The target is a LysR family transcriptional regulator from Thermoprotei, possibly a single domain of it: MVVCILIMRPKSFSIRVGEKEIEVGWKALEVLRIIRAKGSIRAASEELGLSYRNVIRIVRTLEKDVGGKLVITRRGRGAKAMLTELGEEIVSTYVSSRIEALSARNKIPARVISITSEGLSAIVVAETAPSIVKILITREALNELGIKVNDTVDLVVKASNIAIVK

The starting design is a 65-residue minibinder: SDDEFIKNMTEALKEYAEKNGYSFEIIWRFYEEKDYDLQIITVIVRDKNGNPVIIVMFFILYVDQ

Backbone model:
């Protein structure tokens, strides 16, 4: 079973710090977010494919741009990193401002045949016609699965990941 | 959120692999392109013979607005 999920994000963000508005690249914001989530500069390095030294440089550059410390490290064995109050404010703004931007989404024409509402949720049943679907997959995964033209495959999509556009 | 969705799916796949004695692997890759940056998170569950049973790929595309 192969599942491919596309997420779109802005490459940079306008972040307000006090009365000042600065443009910050996604890498710097993701470094801070991962440090908040994992408590580790090494985790940010690993998850972004950046050297430890590059992660430190990215943090220090952003600290200069905002005029304050963003990351605190603790000394000793098992040392962890955490965000300052300013760092936390920036990441919270980033996360709330992050937009699922225009994606290479598949559009599948469908007719709504029933709607069942329960509480704050609804289940929509729709009938689709045959459609060409575009799937983004890595070269590595393609080779490992041995997918070829004319192969039969199953495409699996979670119901909550299907958006209805009218 | 997207972050919670990735976390929850990754954890569910790890639990599934552990329950079945299967292997669990997570790979992070980053690619810089001219018009976008791409982050790929690949989760692979393999059976006891090393055959992939489940592959989940998260493609995170960073684009200009």

The site centres on the target's N-terminal strand, Met1 to Pro10, which pairs with the binder's third strand through backbone hydrogen bonds. The binder's first helix covers target Ile5 and Ile7, while its first two strands meet a helical patch that includes target Trp26, Lys27, Glu46 and Glu47. All structures and binding effects here are computed, not measured. Each design is compared with the baseline, the best design up to that point.

D37V+V56L is predicted to bind worse than the start. Binder Asp37, in the second strand, hydrogen-bonds to target Trp26, and Val56, in the third, rests on target Val3. Valine's side chain cannot make that hydrogen bond, a plausible cost, but the mutant has no reliable modelled pose to check.

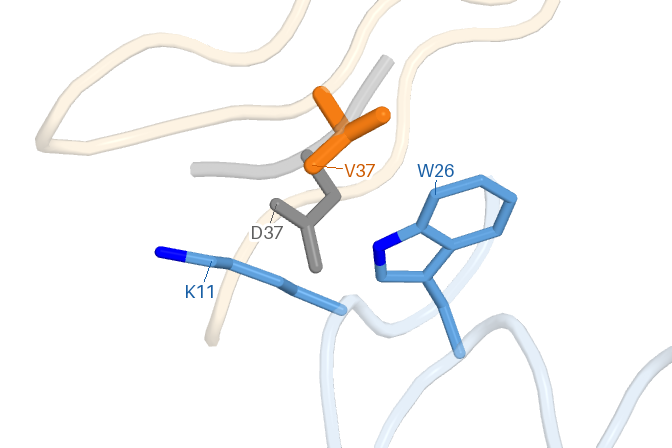
D37V near target Lys11 and Trp26, with the old side chain gray, the new one orange and target residues blue. Here and below, any dashes link polar atoms that lie close in one sampled model; the discussion ignores those that don't recur across predictions.

L61Y+Q65M is predicted to improve binding and becomes the baseline. In the third strand, Tyr61 keeps leucine's backbone bonds and its contact with target Met8, and also reaches target Leu6. At the binder's tip, Met65 touches target Pro10, as glutamine does, and adds Arg105. Either mutation could help by burying more surface.

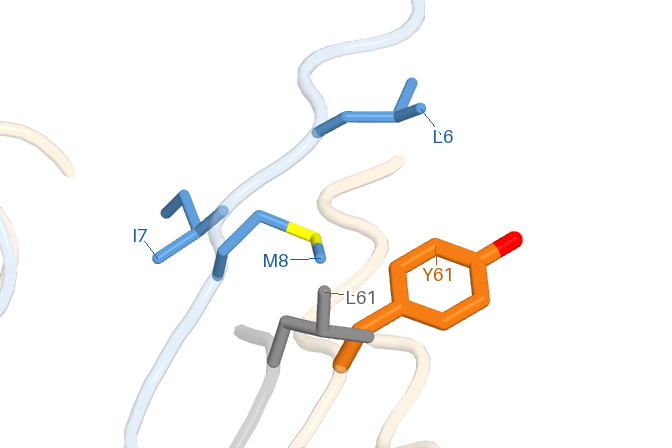
L61Y beside target Leu6, Ile7 and Met8.

With F30L, the design is predicted to bind far better, and the mutation is carried forward. In the first strand, Phe30 lies against target Trp26 and Lys27, whereas leucine meets Trp26 and Leu48. Binder Gln39 also gains contact with Trp26. The smaller, branched side chain probably fits this hydrophobic patch better than a flat ring.

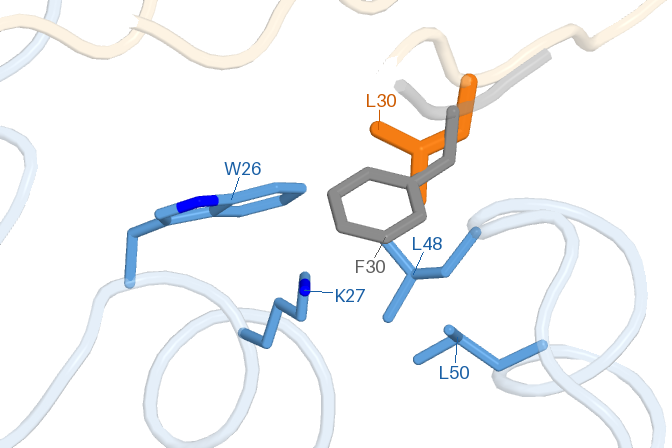
F30L among target Trp26, Lys27, Leu48 and Leu50.

D3H is predicted to impair binding and is dropped. Asp3, in the binder's first helix, forms salt bridges with target Arg9, Arg33 and Arg98. Histidine instead hydrogen-bonds to target Arg9, Glu30 and Arg33, which apparently cannot make up for removing a negative charge from a cluster of arginines.

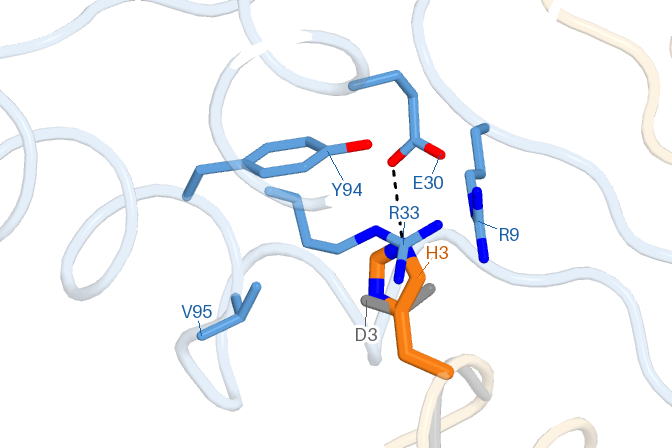
D3H with target Arg9, Glu30, Arg33 and Tyr94, the old binder overlaid on the new pose.

W28Y+Q39L+M57F is predicted to be advantageous and sets a new baseline. Each binder strand carries one mutation. Tyr28 keeps tryptophan's contacts with target Glu46 and Glu47, Leu39 meets target Leu48 where glutamine meets Trp26, and Phe57 extends methionine's coverage of target Cys4 to Val2. Binder Leu30 shifts from target Leu48 to Leu50. Better hydrophobic packing is a likely reason, though no single mutation can be credited.

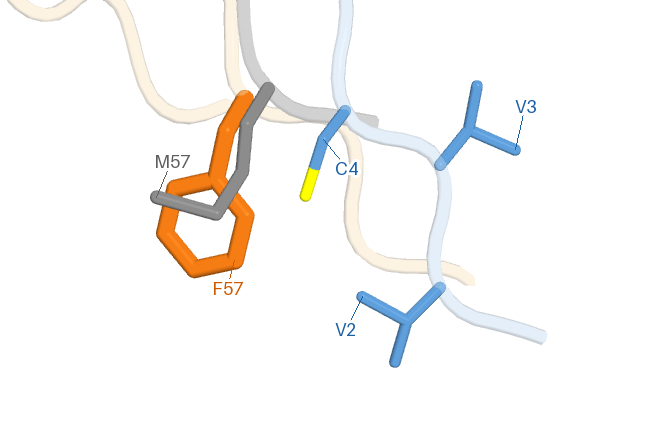
M57F along target Val2, Val3 and Cys4.

V56F+F58L is predicted to be tolerated, without gain, so the baseline stays. Along the third strand, position 56 spreads from target Val3 to Ile5 as well, and position 58 from Ile5 to Ile7. Meanwhile, the binder's helix residues Met9 and Ile6 lose those same isoleucines, so the changes may cancel.

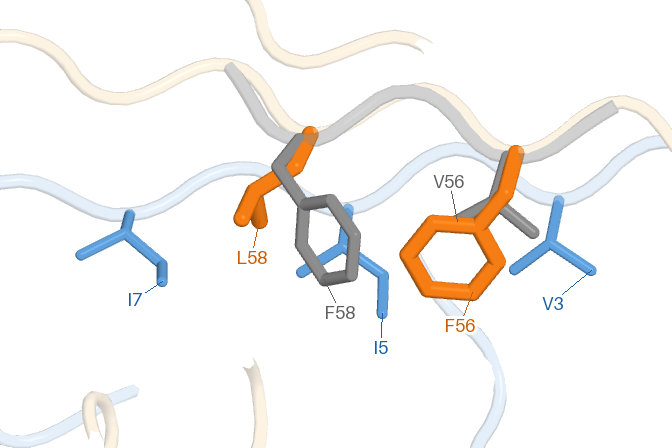
V56F+F58L over target Val3, Ile5 and Ile7, the old binder overlaid on the new pose.

E33G leaves predicted binding about the same and is not kept. This binder loop glutamate has no steady partner, and glycine only grazes target Lys11, so little seems to be at stake.

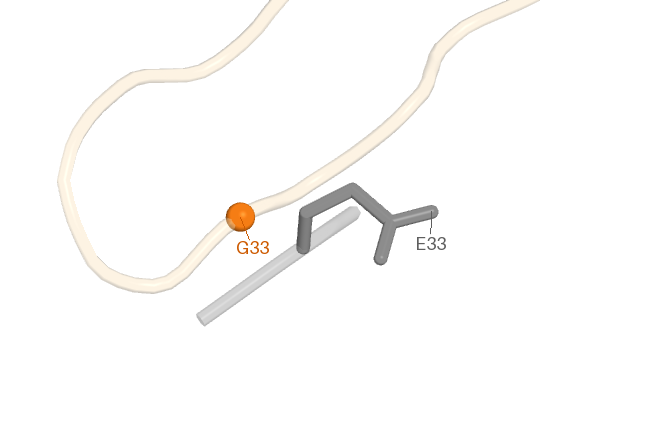
E33G, with no target residue close enough to show.

K34E+V53T is predicted to be neutral, and the baseline holds. Binder loop position 34 only brushes target Lys11 with either charge. Thr53 keeps valine's backbone bond to target Met1, as suits a side chain of similar shape.

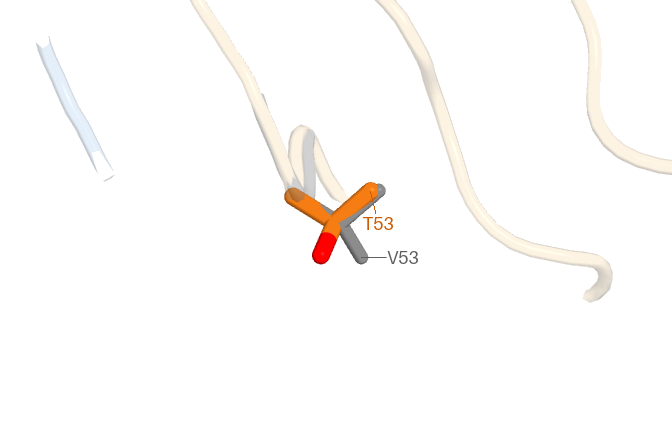
V53T, the old binder overlaid on the new pose, with no target residue close enough to show.

Y28R+I55L+F58M is predicted to bind far worse. Arg28 keeps target Glu47 but loses the tyrosine's contact with Glu46, and forms no salt bridge despite its complementary charge. In the third strand, Leu55 keeps its backbone bonds and adds target Val2, while Met58 stays on Ile5. Losing the ring at 28 or the strand-favoring isoleucine at 55 could matter, but the effects cannot be separated.

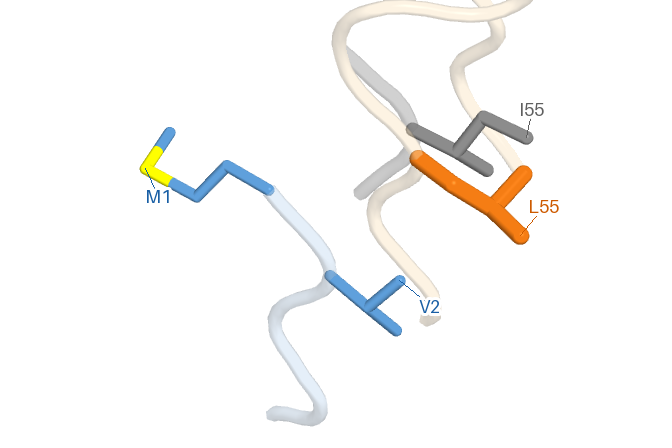
I55L beside target Met1 and Val2.

Y28R+Y62E is predicted to be severely damaging, and no dependable pose emerges. In the baseline, third-strand Tyr62 hydrogen-bonds to target Arg9 and lies against Arg9 and Trp26. Both mutations swap an aromatic ring for a charge, suggesting that nearby opposite charges do not compensate for lost packing.

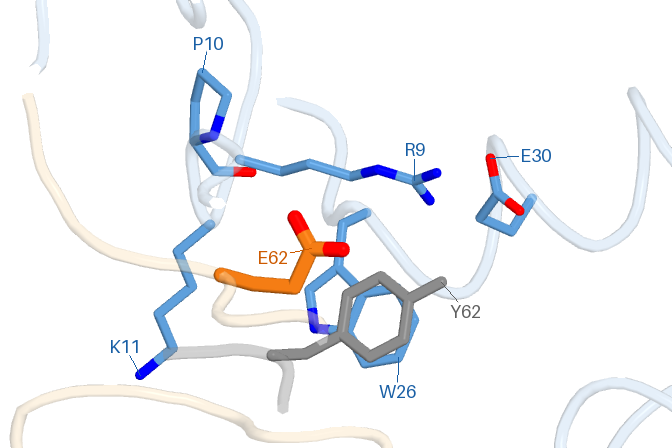
Y62E near target Arg9, Lys11, Trp26 and Glu30.

For V53T+V56F+F58L, predicted binding is essentially unchanged, so the baseline remains. Thr53 preserves the backbone bond to target Met1. Phe56 and Leu58 again gain target Ile5 and Ile7 as the binder's helix loses them, which looks like an even trade.

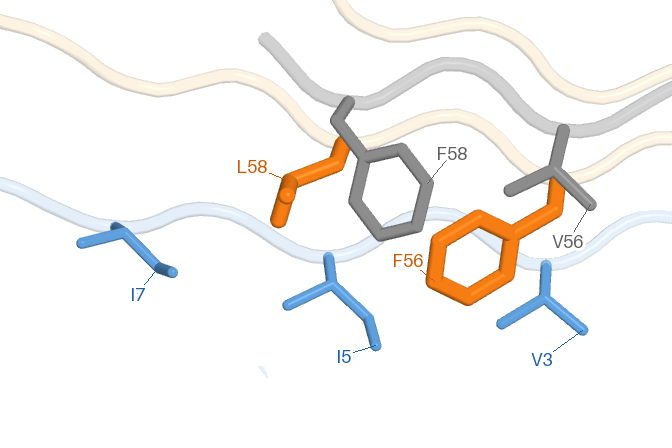
V56F+F58L against target Val3, Ile5 and Ile7.

F58L+D64E is predicted to bind better and becomes the baseline. Leu58 touches target Ile5, as phenylalanine does. In the binder's tail, Asp64 scarcely reaches target Lys11, whereas the longer glutamate settles against it, though without a salt bridge. That reach may explain the gain, but neither mutation is tested alone.

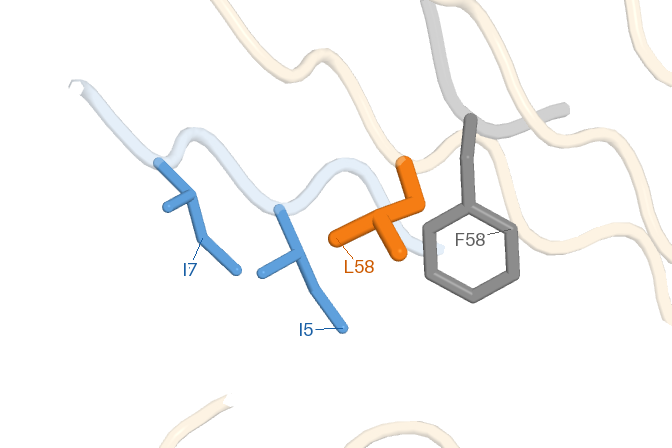
F58L beside target Ile5 and Ile7.

Y62N+V63Y is predicted to impair binding greatly. Asn62 still hydrogen-bonds to target Arg9 but loses the ring's packing against Arg9 and Trp26. Tyr63 stays on target Met8 but lacks valine's backbone bond to Lys11. This end of the strand pairing seems to loosen, despite a new salt bridge from binder Asp37 to Lys11.

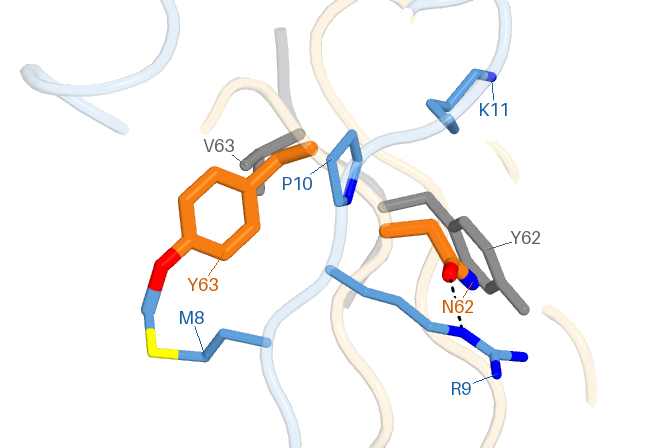
Y62N+V63Y along target Met8 to Lys11, the old binder overlaid on the new pose.

With Y28E+F57Y+Y61L, the design is predicted to bind much worse. Glu28 keeps contact with target Glu46 and Glu47, placing an acid among acids. Tyr57 reproduces phenylalanine's contacts. Leu61 retains its backbone bonds but gives up target Leu6, Met8 and Leu136. Charge repulsion and lost packing are both plausible causes.

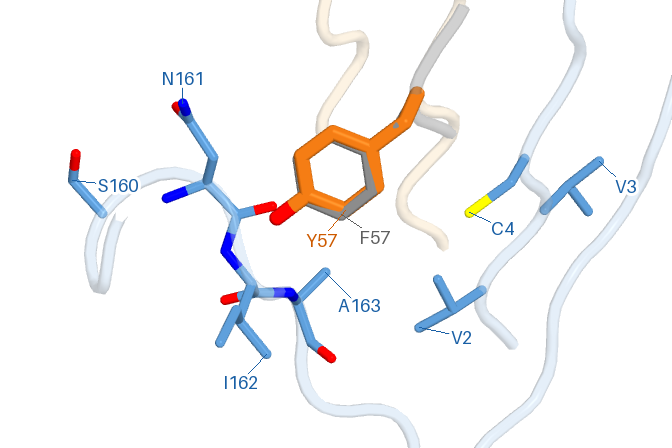
F57Y near target Val2 to Cys4 and Ser160 to Ala163, the old binder overlaid on the new pose.

I55P+Y61L is predicted to be highly damaging, and the mutant cannot be placed with confidence. Binder Ile55 makes backbone bonds to target Met1 and Val3. Proline has no amide hydrogen and probably disrupts that pairing, while Y61L again removes a well-packed ring.

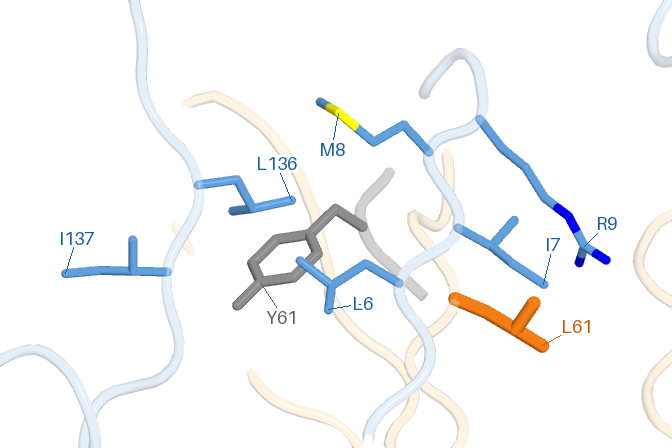
Y61L near target Leu6, Met8 and Leu136, the variant overlaid on the earlier design's pose.

I55F+E64L is predicted to bind worse. Phe55 keeps the backbone bonds and adds target Val2, and Leu64 still touches target Lys11, so these contacts do not explain the decline. It may reflect losing the negative charge near Lys11, or isoleucine's beta-branching, which favors a strand.

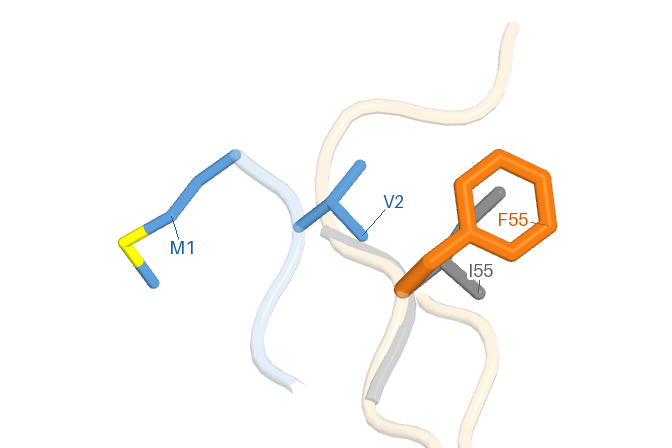
I55F beside target Met1 and Val2, the old binder overlaid on the new pose.

I55L+E64F is predicted to impair binding sharply. With no trustworthy pose, the new contacts are unknown. The design again removes both the branched isoleucine paired with target Met1 and Val3 and the glutamate beside Lys11, and either loss could be responsible.

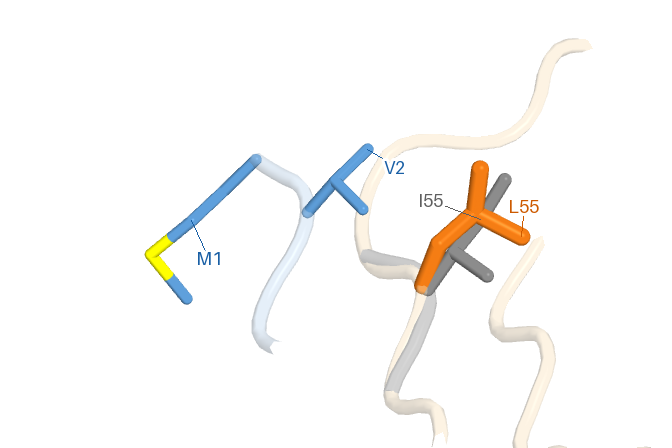
I55L near target Met1 and Val2, the variant overlaid on the earlier design's pose.

V53I+L58N is predicted to be damaging and is not kept. Ile53 preserves the backbone bond to target Met1, but Asn58 hardly reaches target Ile5, which leucine covers. A polar amide probably suits this hydrophobic face poorly.

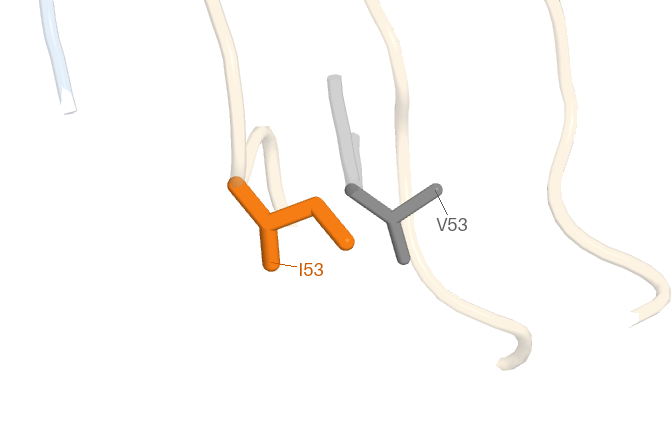
V53I, with no target residue close enough to show.

The best design overall carries W28Y+F30L+Q39L+M57F+F58L+L61Y+D64E+Q65M, has a confidently modelled interface and is predicted to bind far better than the start: SDDEFIKNMTEALKEYAEKNGYSFEIIYRLYEEKDYDLLIITVIVRDKNGNPVIIVFLFIYYVEM

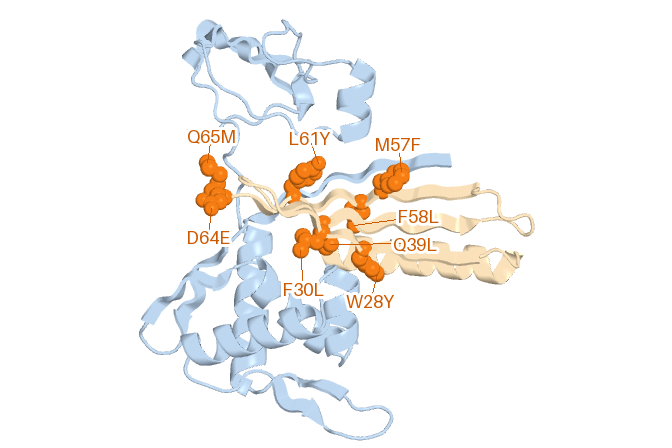
The final complex, with the target pale blue, the binder pale orange and side chains that differ from the start as orange spheres.

Against this target, the predictions favor a binder strand whose backbone pairs, from position 53 to 63, with target Met1 to Lys11. Along it they favor beta-branched Ile55 and Val63, a hydrophobic residue at 58, and rings at 57, 61 and 62, covering target Val2 and Cys4, Leu6 and Met8, and Arg9 and Trp26 respectively. Facing the helical patch, they favor binder Tyr28, leucines at 30 and 39, and Asp37 as a partner for Trp26. Acids are preferred at binder position 3, among the target's arginines, and probably at 64, beside Lys11. Only the preferences for Leu30 and Asp3 rest on single mutations; the rest are inferred from combinations.

Binder positions 33, 34 and 53 appear more forgiving. The predictions argue against proline in the paired strand, charged residues at 28, polar replacements at 58, losing the ring at 61 or 62, and giving up the negative charge at 3.